Q: Which surface of the target does this nanobody cover? The target is a DUF35 domain-containing protein from Micromonosporaceae.

Target sequence: MDAGRVWRLYHRGELVGEIDEQSHDFPWTYGRFRPLPGFEPLRPLFVARSAALDADDDETMIRIGDEIRAAVTMTHPDGRPVAEFLLSIEDDEAGFRWHDEPFEDG

Starting nanobody: EVQLVESGGGLVQPGGSLTLSCAASGSSIEPIFMAWYRQAPGKKRELVAGILGETGFKYMDSVKGRFTISRDNAKNSVYLQMNSLRAEDTAVYYCAAEMEGLFPYYYWGQGTLVTVSS

Predicted structure:
């Protein structure tokens, strides 16, 4: 049985969470989020972003998204850094899209 | 309130060609992702082709080499050139767009019917 693909989140060099990849809907990847203790200071940002989305407050949602990208780094399952991403975490669910280079059909 | 308007569907013989067009309006933020999906009777809607940014492309396996997605950012439009059409390509084709920062929402058009039949 193949092992799942795991994406990793870091804050100030510390591993703060992992995402177990479950599905895709190009360009989005979805998975189960497993937080580590270092994630707790970041959790309010993700909660606030979700609240802004629910309130249809695009300006706030984008601003908080930028704060998340400034605070968090992400790595591919093979450990390569992700250059650019948009990440949403709600409870134990995560969705993200990423870019390292022009994406072409394989 | 993004609005997507598809055009270009119709009846075509096997081996023929069609070009689908989709224009996006209603937002000053240009779409980061635009795509064509299709849905045949009794089947789930499926991604046919997508374009992320200016150079990221994705095609479903069965259309590779036959379909080409392209976009014109000046017109906020995406096109699907469909060549060597087969009966199995018969479906309603939907344009979809994602605006930057609005995860997880796609905006959808009303769809355009493509029928491939003798």
């Amino acid at each position: 049985m193949d092992a799942g693909r795991v994406w990793r989140l870091y804050h100030r060099g510390e591993l703060v969470g992992e995402i177990d990849e479950q599905s895709h809907d190009f360009p989005w990847t979805y998975g189960r989020f497993r937080p580590l203790p270092g994630f707790e200071p970041l959790r309010p940002l993700f909660v606030a972003r979700s609240a802004a989305l629910d309130a249809d407050d695009d300006e706030t949602m984008i601003r908080i998204g930028d704060e998340i990208r400034a605070a968090v780094t992400m790595t591919h399952p093979d450990g390569r850094p992700v250059a650019e991403f948009l990440l949403s975490i709600e409870d134990d669910e995560a969705g993200f899209r990423w870019h390292d280079e022009p994406f072409e059909d394989g | 309130e993004v609005q997507l308007v598809e055009s270009g569907g119709g009846l075509v013989q096997p081996g023929g060609s069609l070009t689908l067009s989709c224009a996006a309006s209603g937002s000053s933020i240009e779409p980061i992702f635009m795509a064509w999906y299709r849905q045949a009777p009794g089947k789930k809607r499926e991604l046919v082709a997508g374009i992320l940014g200016e150079t990221g492309f994705k095609y479903m396996d069965s259309v590779k080499g036959r379909f080409t997605i392209s976009r014109d950012n000046a017109k906020n439009s995406v096109y699907l050139q469909m060549n060597s059409l087969r009966a199995e390509d018969t479906a309603v084709y939907y344009c979809a767009a994602e605006m930057e920062g609005l995860f997880p929402y796609y905006y959808w058009g009303q769809g355009t019917l493509v029928t491939v039949s003798s």

A: It covers an aromatic-rich patch of loops and strands, along with neighbouring helical residues. All structures and binding effects here are computed predictions, not measurements. Residues are numbered sequentially along each chain, not by an antibody scheme.

Q: Each step mutates the best binder so far, the parent. What do F57I and G101D do?

A: Predicted stability hardly changes, so the parent stays. Originally, F57 grazes the target and the G101 backbone hydrogen-bonds to target R49. The variant's placement is too uncertain to describe its contacts.

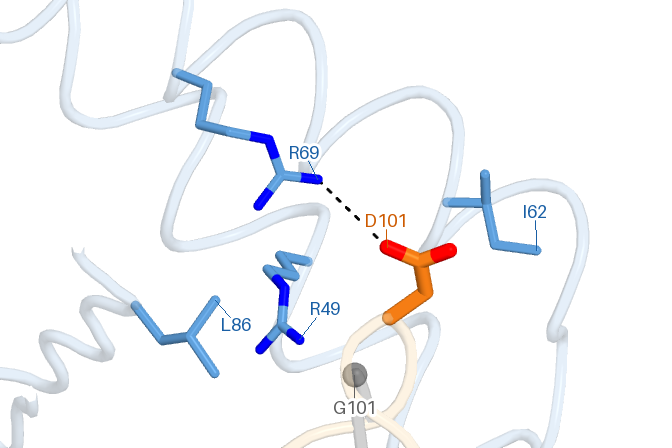
G101D beside target R49, I62, R69 and L86, with the old residue gray, the new orange and the target blue. Here and below, any dashes link polar atoms that lie close in one sampled model; a bond that most other predictions lack is treated as absent in the text.

Q: What about I32D with E100W?

A: They are predicted to stabilize the complex, and both are kept. Each old side chain only brushes target R97. Now D32 in CDR1 forms a salt bridge with it, while W100 in CDR3 rests against target L86 and F103. Charge pairing, nonpolar burial or both may be responsible.

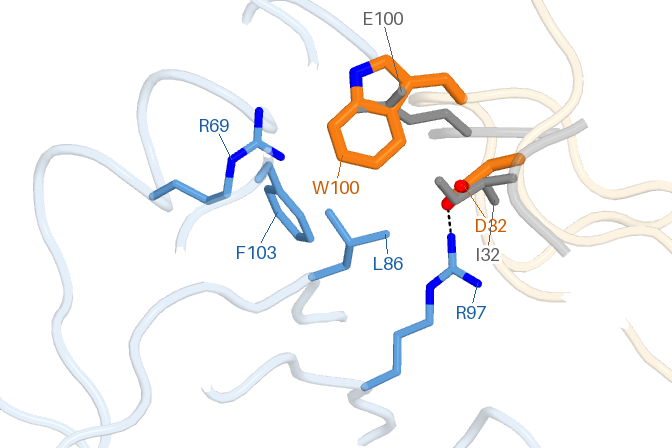
E100W and I32D with target R69, L86, R97 and F103.

Q: And G101S?

A: It is neutral in the prediction and is dropped. This CDR3 position trades its backbone hydrogen bond to target R49 for contact with target I62. Binder D32 and W100 add contacts, without net benefit.

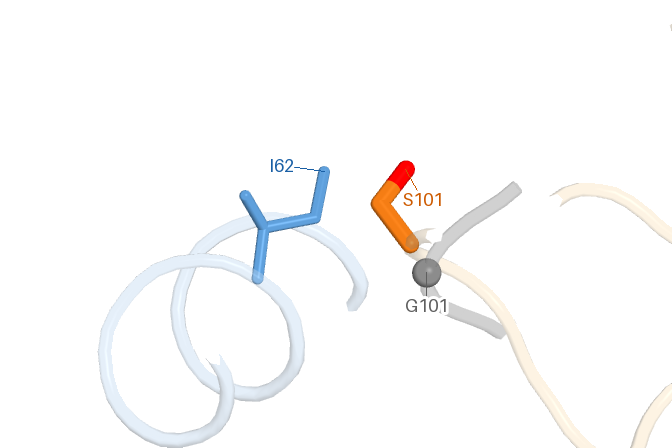
G101S beside target I62.

Q: How do L102K and F103M fare?

A: They give a predicted loss. In the parent, L102 lies against target D58, M61 and I62, and binder F103 against target W28, R49, L86 and L87. The variant has no reliable pose, but these largely nonpolar surfaces may prefer the original side chains.

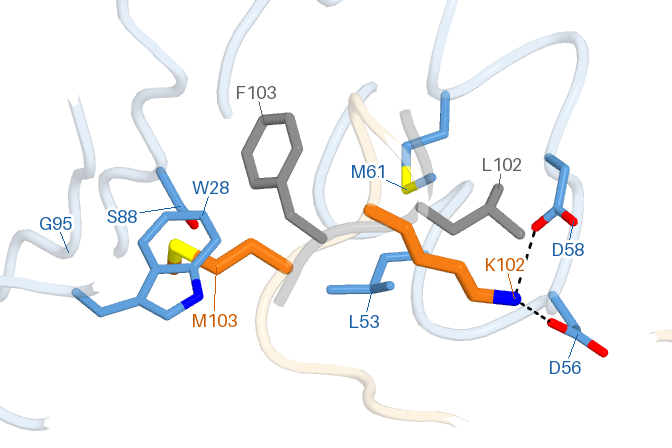
F103M and L102K near target W28, L53, D58 and M61.

Q: What happens with E30R, G56R, E98Y and Y105K together?

A: This step is a predicted gain and becomes the parent. R56 in CDR2 reaches target F26 and W98, hydrogen-bonding to the latter's backbone, and K105 forms salt bridges with target D56 and D58; neither predecessor has steady contacts. Y98 stays against target W28 but gives up the glutamate's hydrogen bond there and its salt bridge to target R97. R30 only skims the surface. No single mutation can be credited.

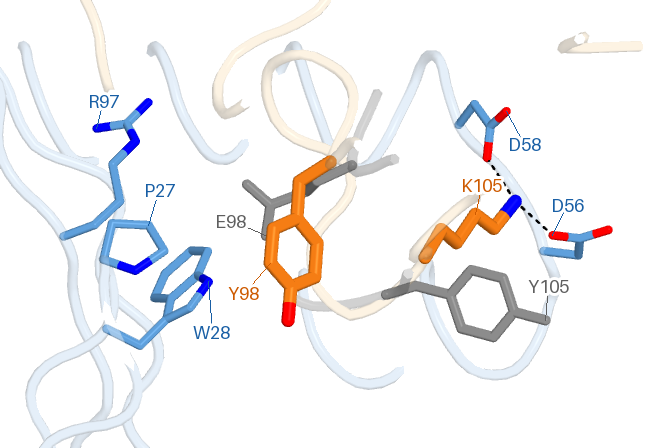
E98Y and Y105K with target P27, W28, D56, D58 and R97.

Q: What does I29F do in CDR1?

A: It is predicted to destabilize the complex. Isoleucine touches target I62, whereas phenylalanine meets target D58, probably a poorer partner for a nonpolar ring.

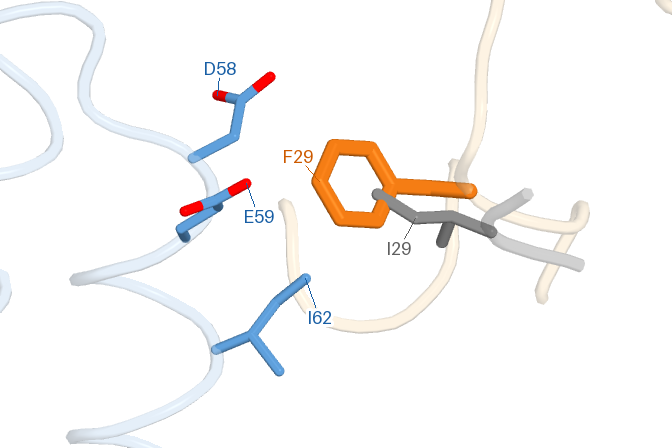
I29F near target D58, E59 and I62.

Q: And F33A, F57I, Y98E and P104G?

A: The set brings a predicted loss. E98 regains its polar bonds to target W28 and R97, but A33 largely withdraws from target F26 and P27, and G104 from target L53. Binder position 57 remains peripheral. Lost nonpolar packing may outweigh the restored salt bridge.

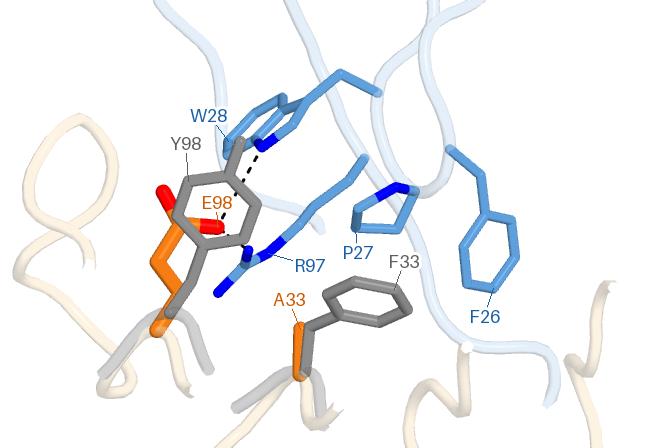
Y98E and F33A with target F26, P27, W28 and R97.

Q: What about pairing I29F with L52Y?

A: A large predicted loss follows. Y52 in CDR2 adds contact with target F26 and a hydrogen bond to target R97, but F29 leaves target I62 without finding another steady partner.

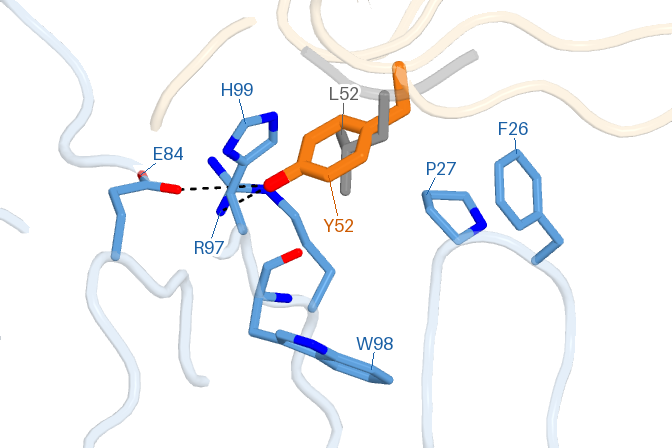
L52Y among target F26, P27, R97 and H99.

Q: Does P31I matter?

A: Predicted stability is about the same, so proline stays. Neither residue at this CDR1 position engages the target consistently.

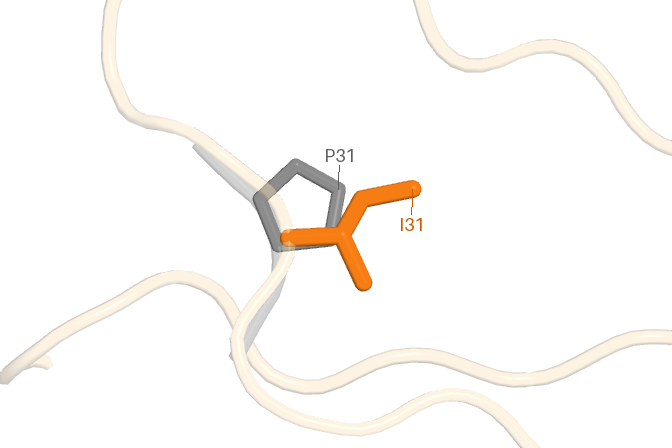
P31I, with no target residue close enough to draw.

Q: And F103Y in the binder?

A: It makes no clear predicted difference and is set aside. Both rings lie against target W28, and the backbone hydrogen bond to target R49 persists, though contact with target Y30 goes. The hydroxyl seems to offer little.

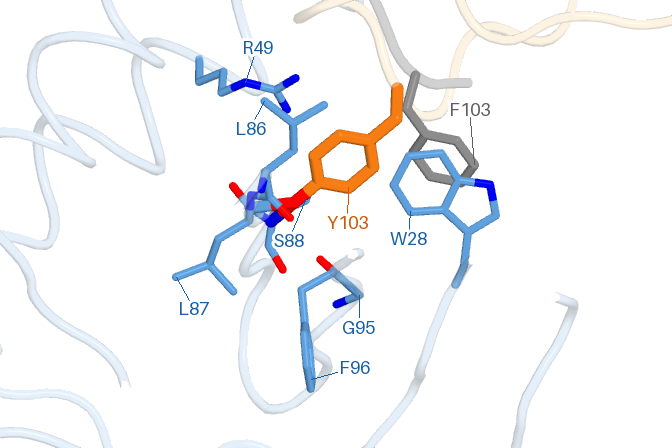
Binder F103Y near target W28, R49, L86 and S88.

Q: What comes of Y98M?

A: It is predicted to stabilize the complex and is carried forward. Methionine still touches target W28, which now also hydrogen-bonds to binder Y106. A slimmer, flexible side chain may let CDR3 settle better around that ring.

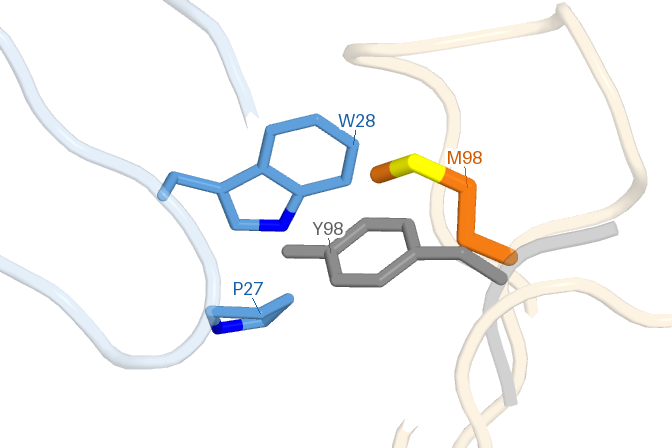
Y98M beside target P27 and W28.

Q: How about F33L, W100I, F103Y and Y106V?

A: Together they are predicted to destabilize the complex greatly. In the parent, binder F33 covers target F26 and P27, W100 meets target E84 and F103, and Y106 bonds to target W28. No dependable pose emerges for the variant. Since F103Y alone is neutral in an earlier parent, removing the other rings is the likelier cause.

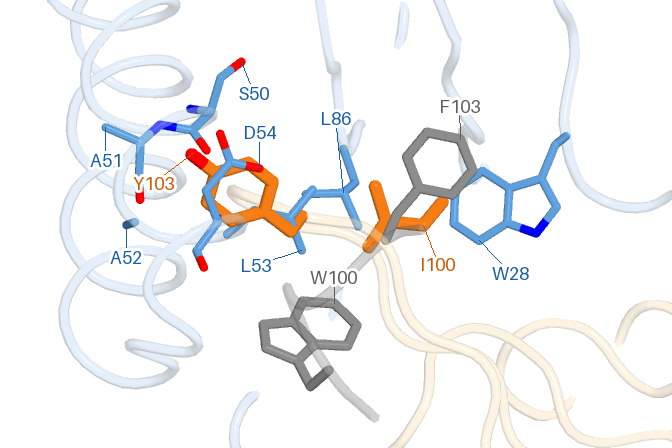
W100I and F103Y, overlaid on the parent's pose, near target W28, L53 and L86.

Q: What does M99L do?

A: It yields a predicted gain and joins the parent. Methionine has no lasting target contact, while the L99 backbone hydrogen-bonds to target R97. Binder D32 also gains contacts with target H99 and F103, although binder G101 and F103 lose some. The side chain's effect may be indirect, through the shape of CDR3.

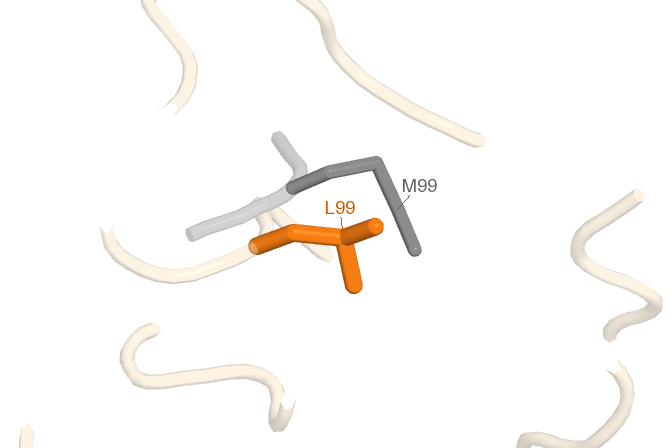
M99L, with no target residue close enough to draw.

Q: And R30H, I51F, R56K and P104A?

A: The predicted loss is large. Parent residues R30 and I51 hardly reach the target, but R56 engages target F26, W98 and D100, and P104 touches target L53. Disturbing those contacts could matter, but the variant cannot be placed reliably, so the cause remains open.

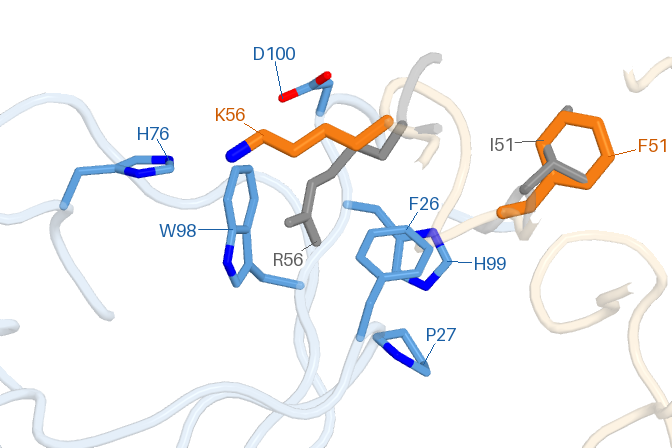
R56K and I51F, overlaid on the parent's pose, near target F26, W98 and D100.

Q: What does L52Y do alone?

A: It is predicted to destabilize the complex. Tyrosine retains leucine's contacts with target P27, R97 and H99 and adds hydrogen bonds to target H99 and the target W98 backbone. However, binder T55 and R56 lose target D100, and binder I29 loses target I62, suggesting that the ring shifts the interface.

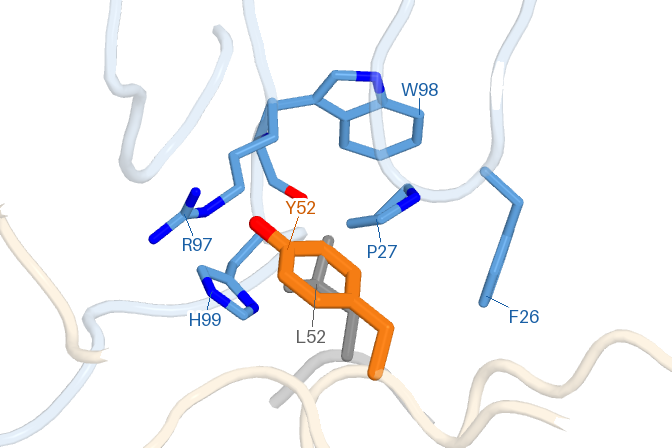
L52Y with target F26, P27, R97, W98 and H99.

Q: What about going back with M98Y?

A: That is a large predicted loss. Methionine here spans target P27, W28 and R97; tyrosine keeps only W28, albeit with a hydrogen bond. The bond from binder L99 to target R97 also disappears. As in the forward step, methionine appears to fit better.

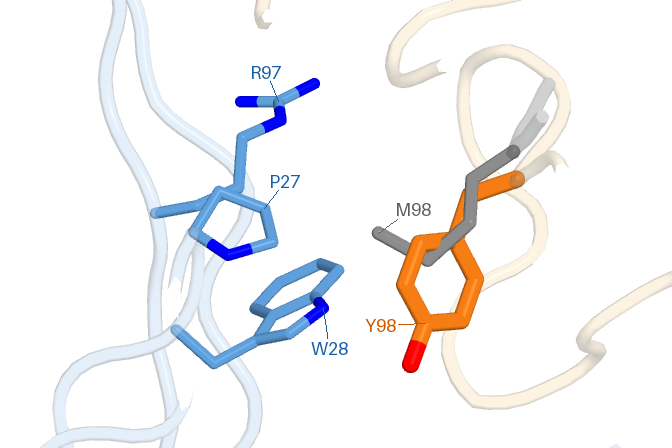
M98Y beside target P27, W28 and R97.

Q: And G101A?

A: It is predicted to destabilize the complex markedly. Glycine makes only glancing contact, whereas alanine touches target I62 and hydrogen-bonds through its backbone to target R49. Meanwhile, binder I29, D32 and T55 lose interactions with target I62, H99 and D100, respectively. Serine is tolerated in an earlier parent, so the cost probably depends on the surrounding residues more than on size alone.

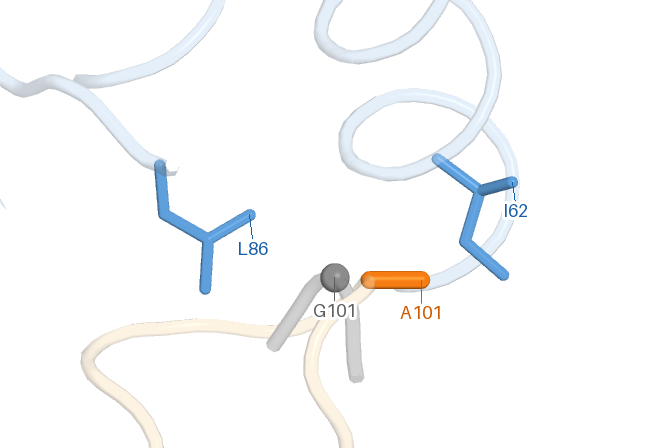
G101A near target I62 and L86.

Q: How does L52W fare?

A: It produces a large predicted loss. Tryptophan extends leucine's contacts to target F26, W98 and F103, but binder D32 loses its hold on target H99 and F103. As with tyrosine, extra bulk seems to come at its neighbours' expense.

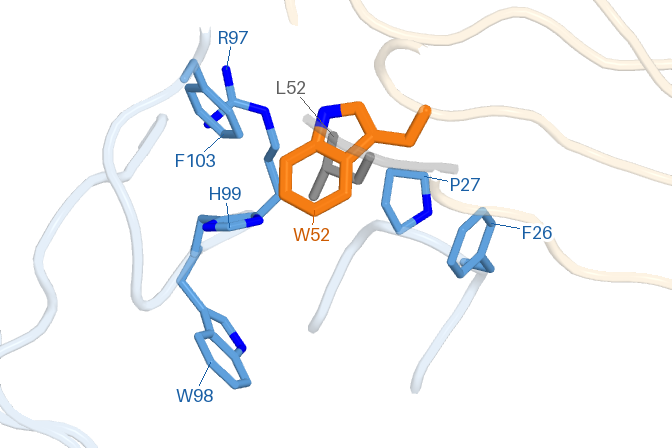
L52W among target F26, P27, R97, W98, H99 and F103.

Q: Which design comes out best overall?

A: The parent formed by M99L, a large predicted gain over the start, with a confidently modelled interface. It carries E30R, I32D, G56R, E98M, M99L, E100W and Y105K.

Final nanobody: EVQLVESGGGLVQPGGSLTLSCAASGSSIRPDFMAWYRQAPGKKRELVAGILGETRFKYMDSVKGRFTISRDNAKNSVYLQMNSLRAEDTAVYYCAAMLWGLFPKYYWGQGTLVTVSS

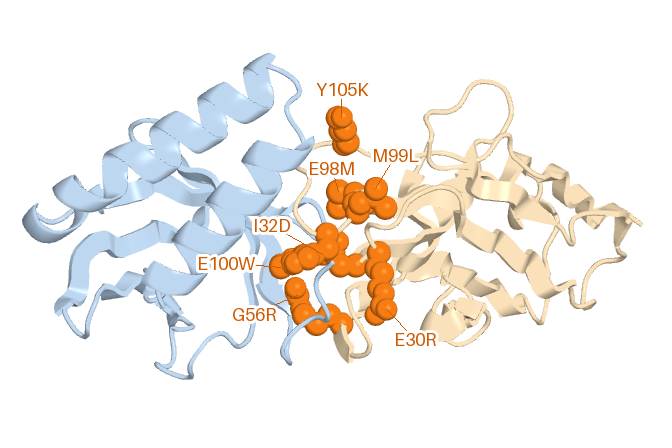
The whole final complex, with the target pale blue, the binder pale orange and the mutated side chains as orange spheres.

Q: What does this target want from a binder?

A: The predictions favor nonpolar cover for target F26, P27 and W28, supplied by aromatic binder F33 and F103 and by the slimmer L47, L52 and M98. Binder W100 adds a broad ring near target L86 and F103, while binder I29, L102 and P104 cover the helical side around target I62 and L53. Leucine is preferred over methionine at binder position 99, perhaps for loop shape.

Around that core, the favored design matches charges: binder D32 with target R97, and binder K105 with target D56 and D58. Binder T55 and R56 add hydrogen bonds near target D100. The charged mutations arrive in groups, so their individual worth is uncertain.

The predictions argue against phenylalanine at binder position 29, large rings at 52, tyrosine at 98, alanine at 101 in the final setting, and removing several interface aromatics together. A new contact is worth judging by what it displaces.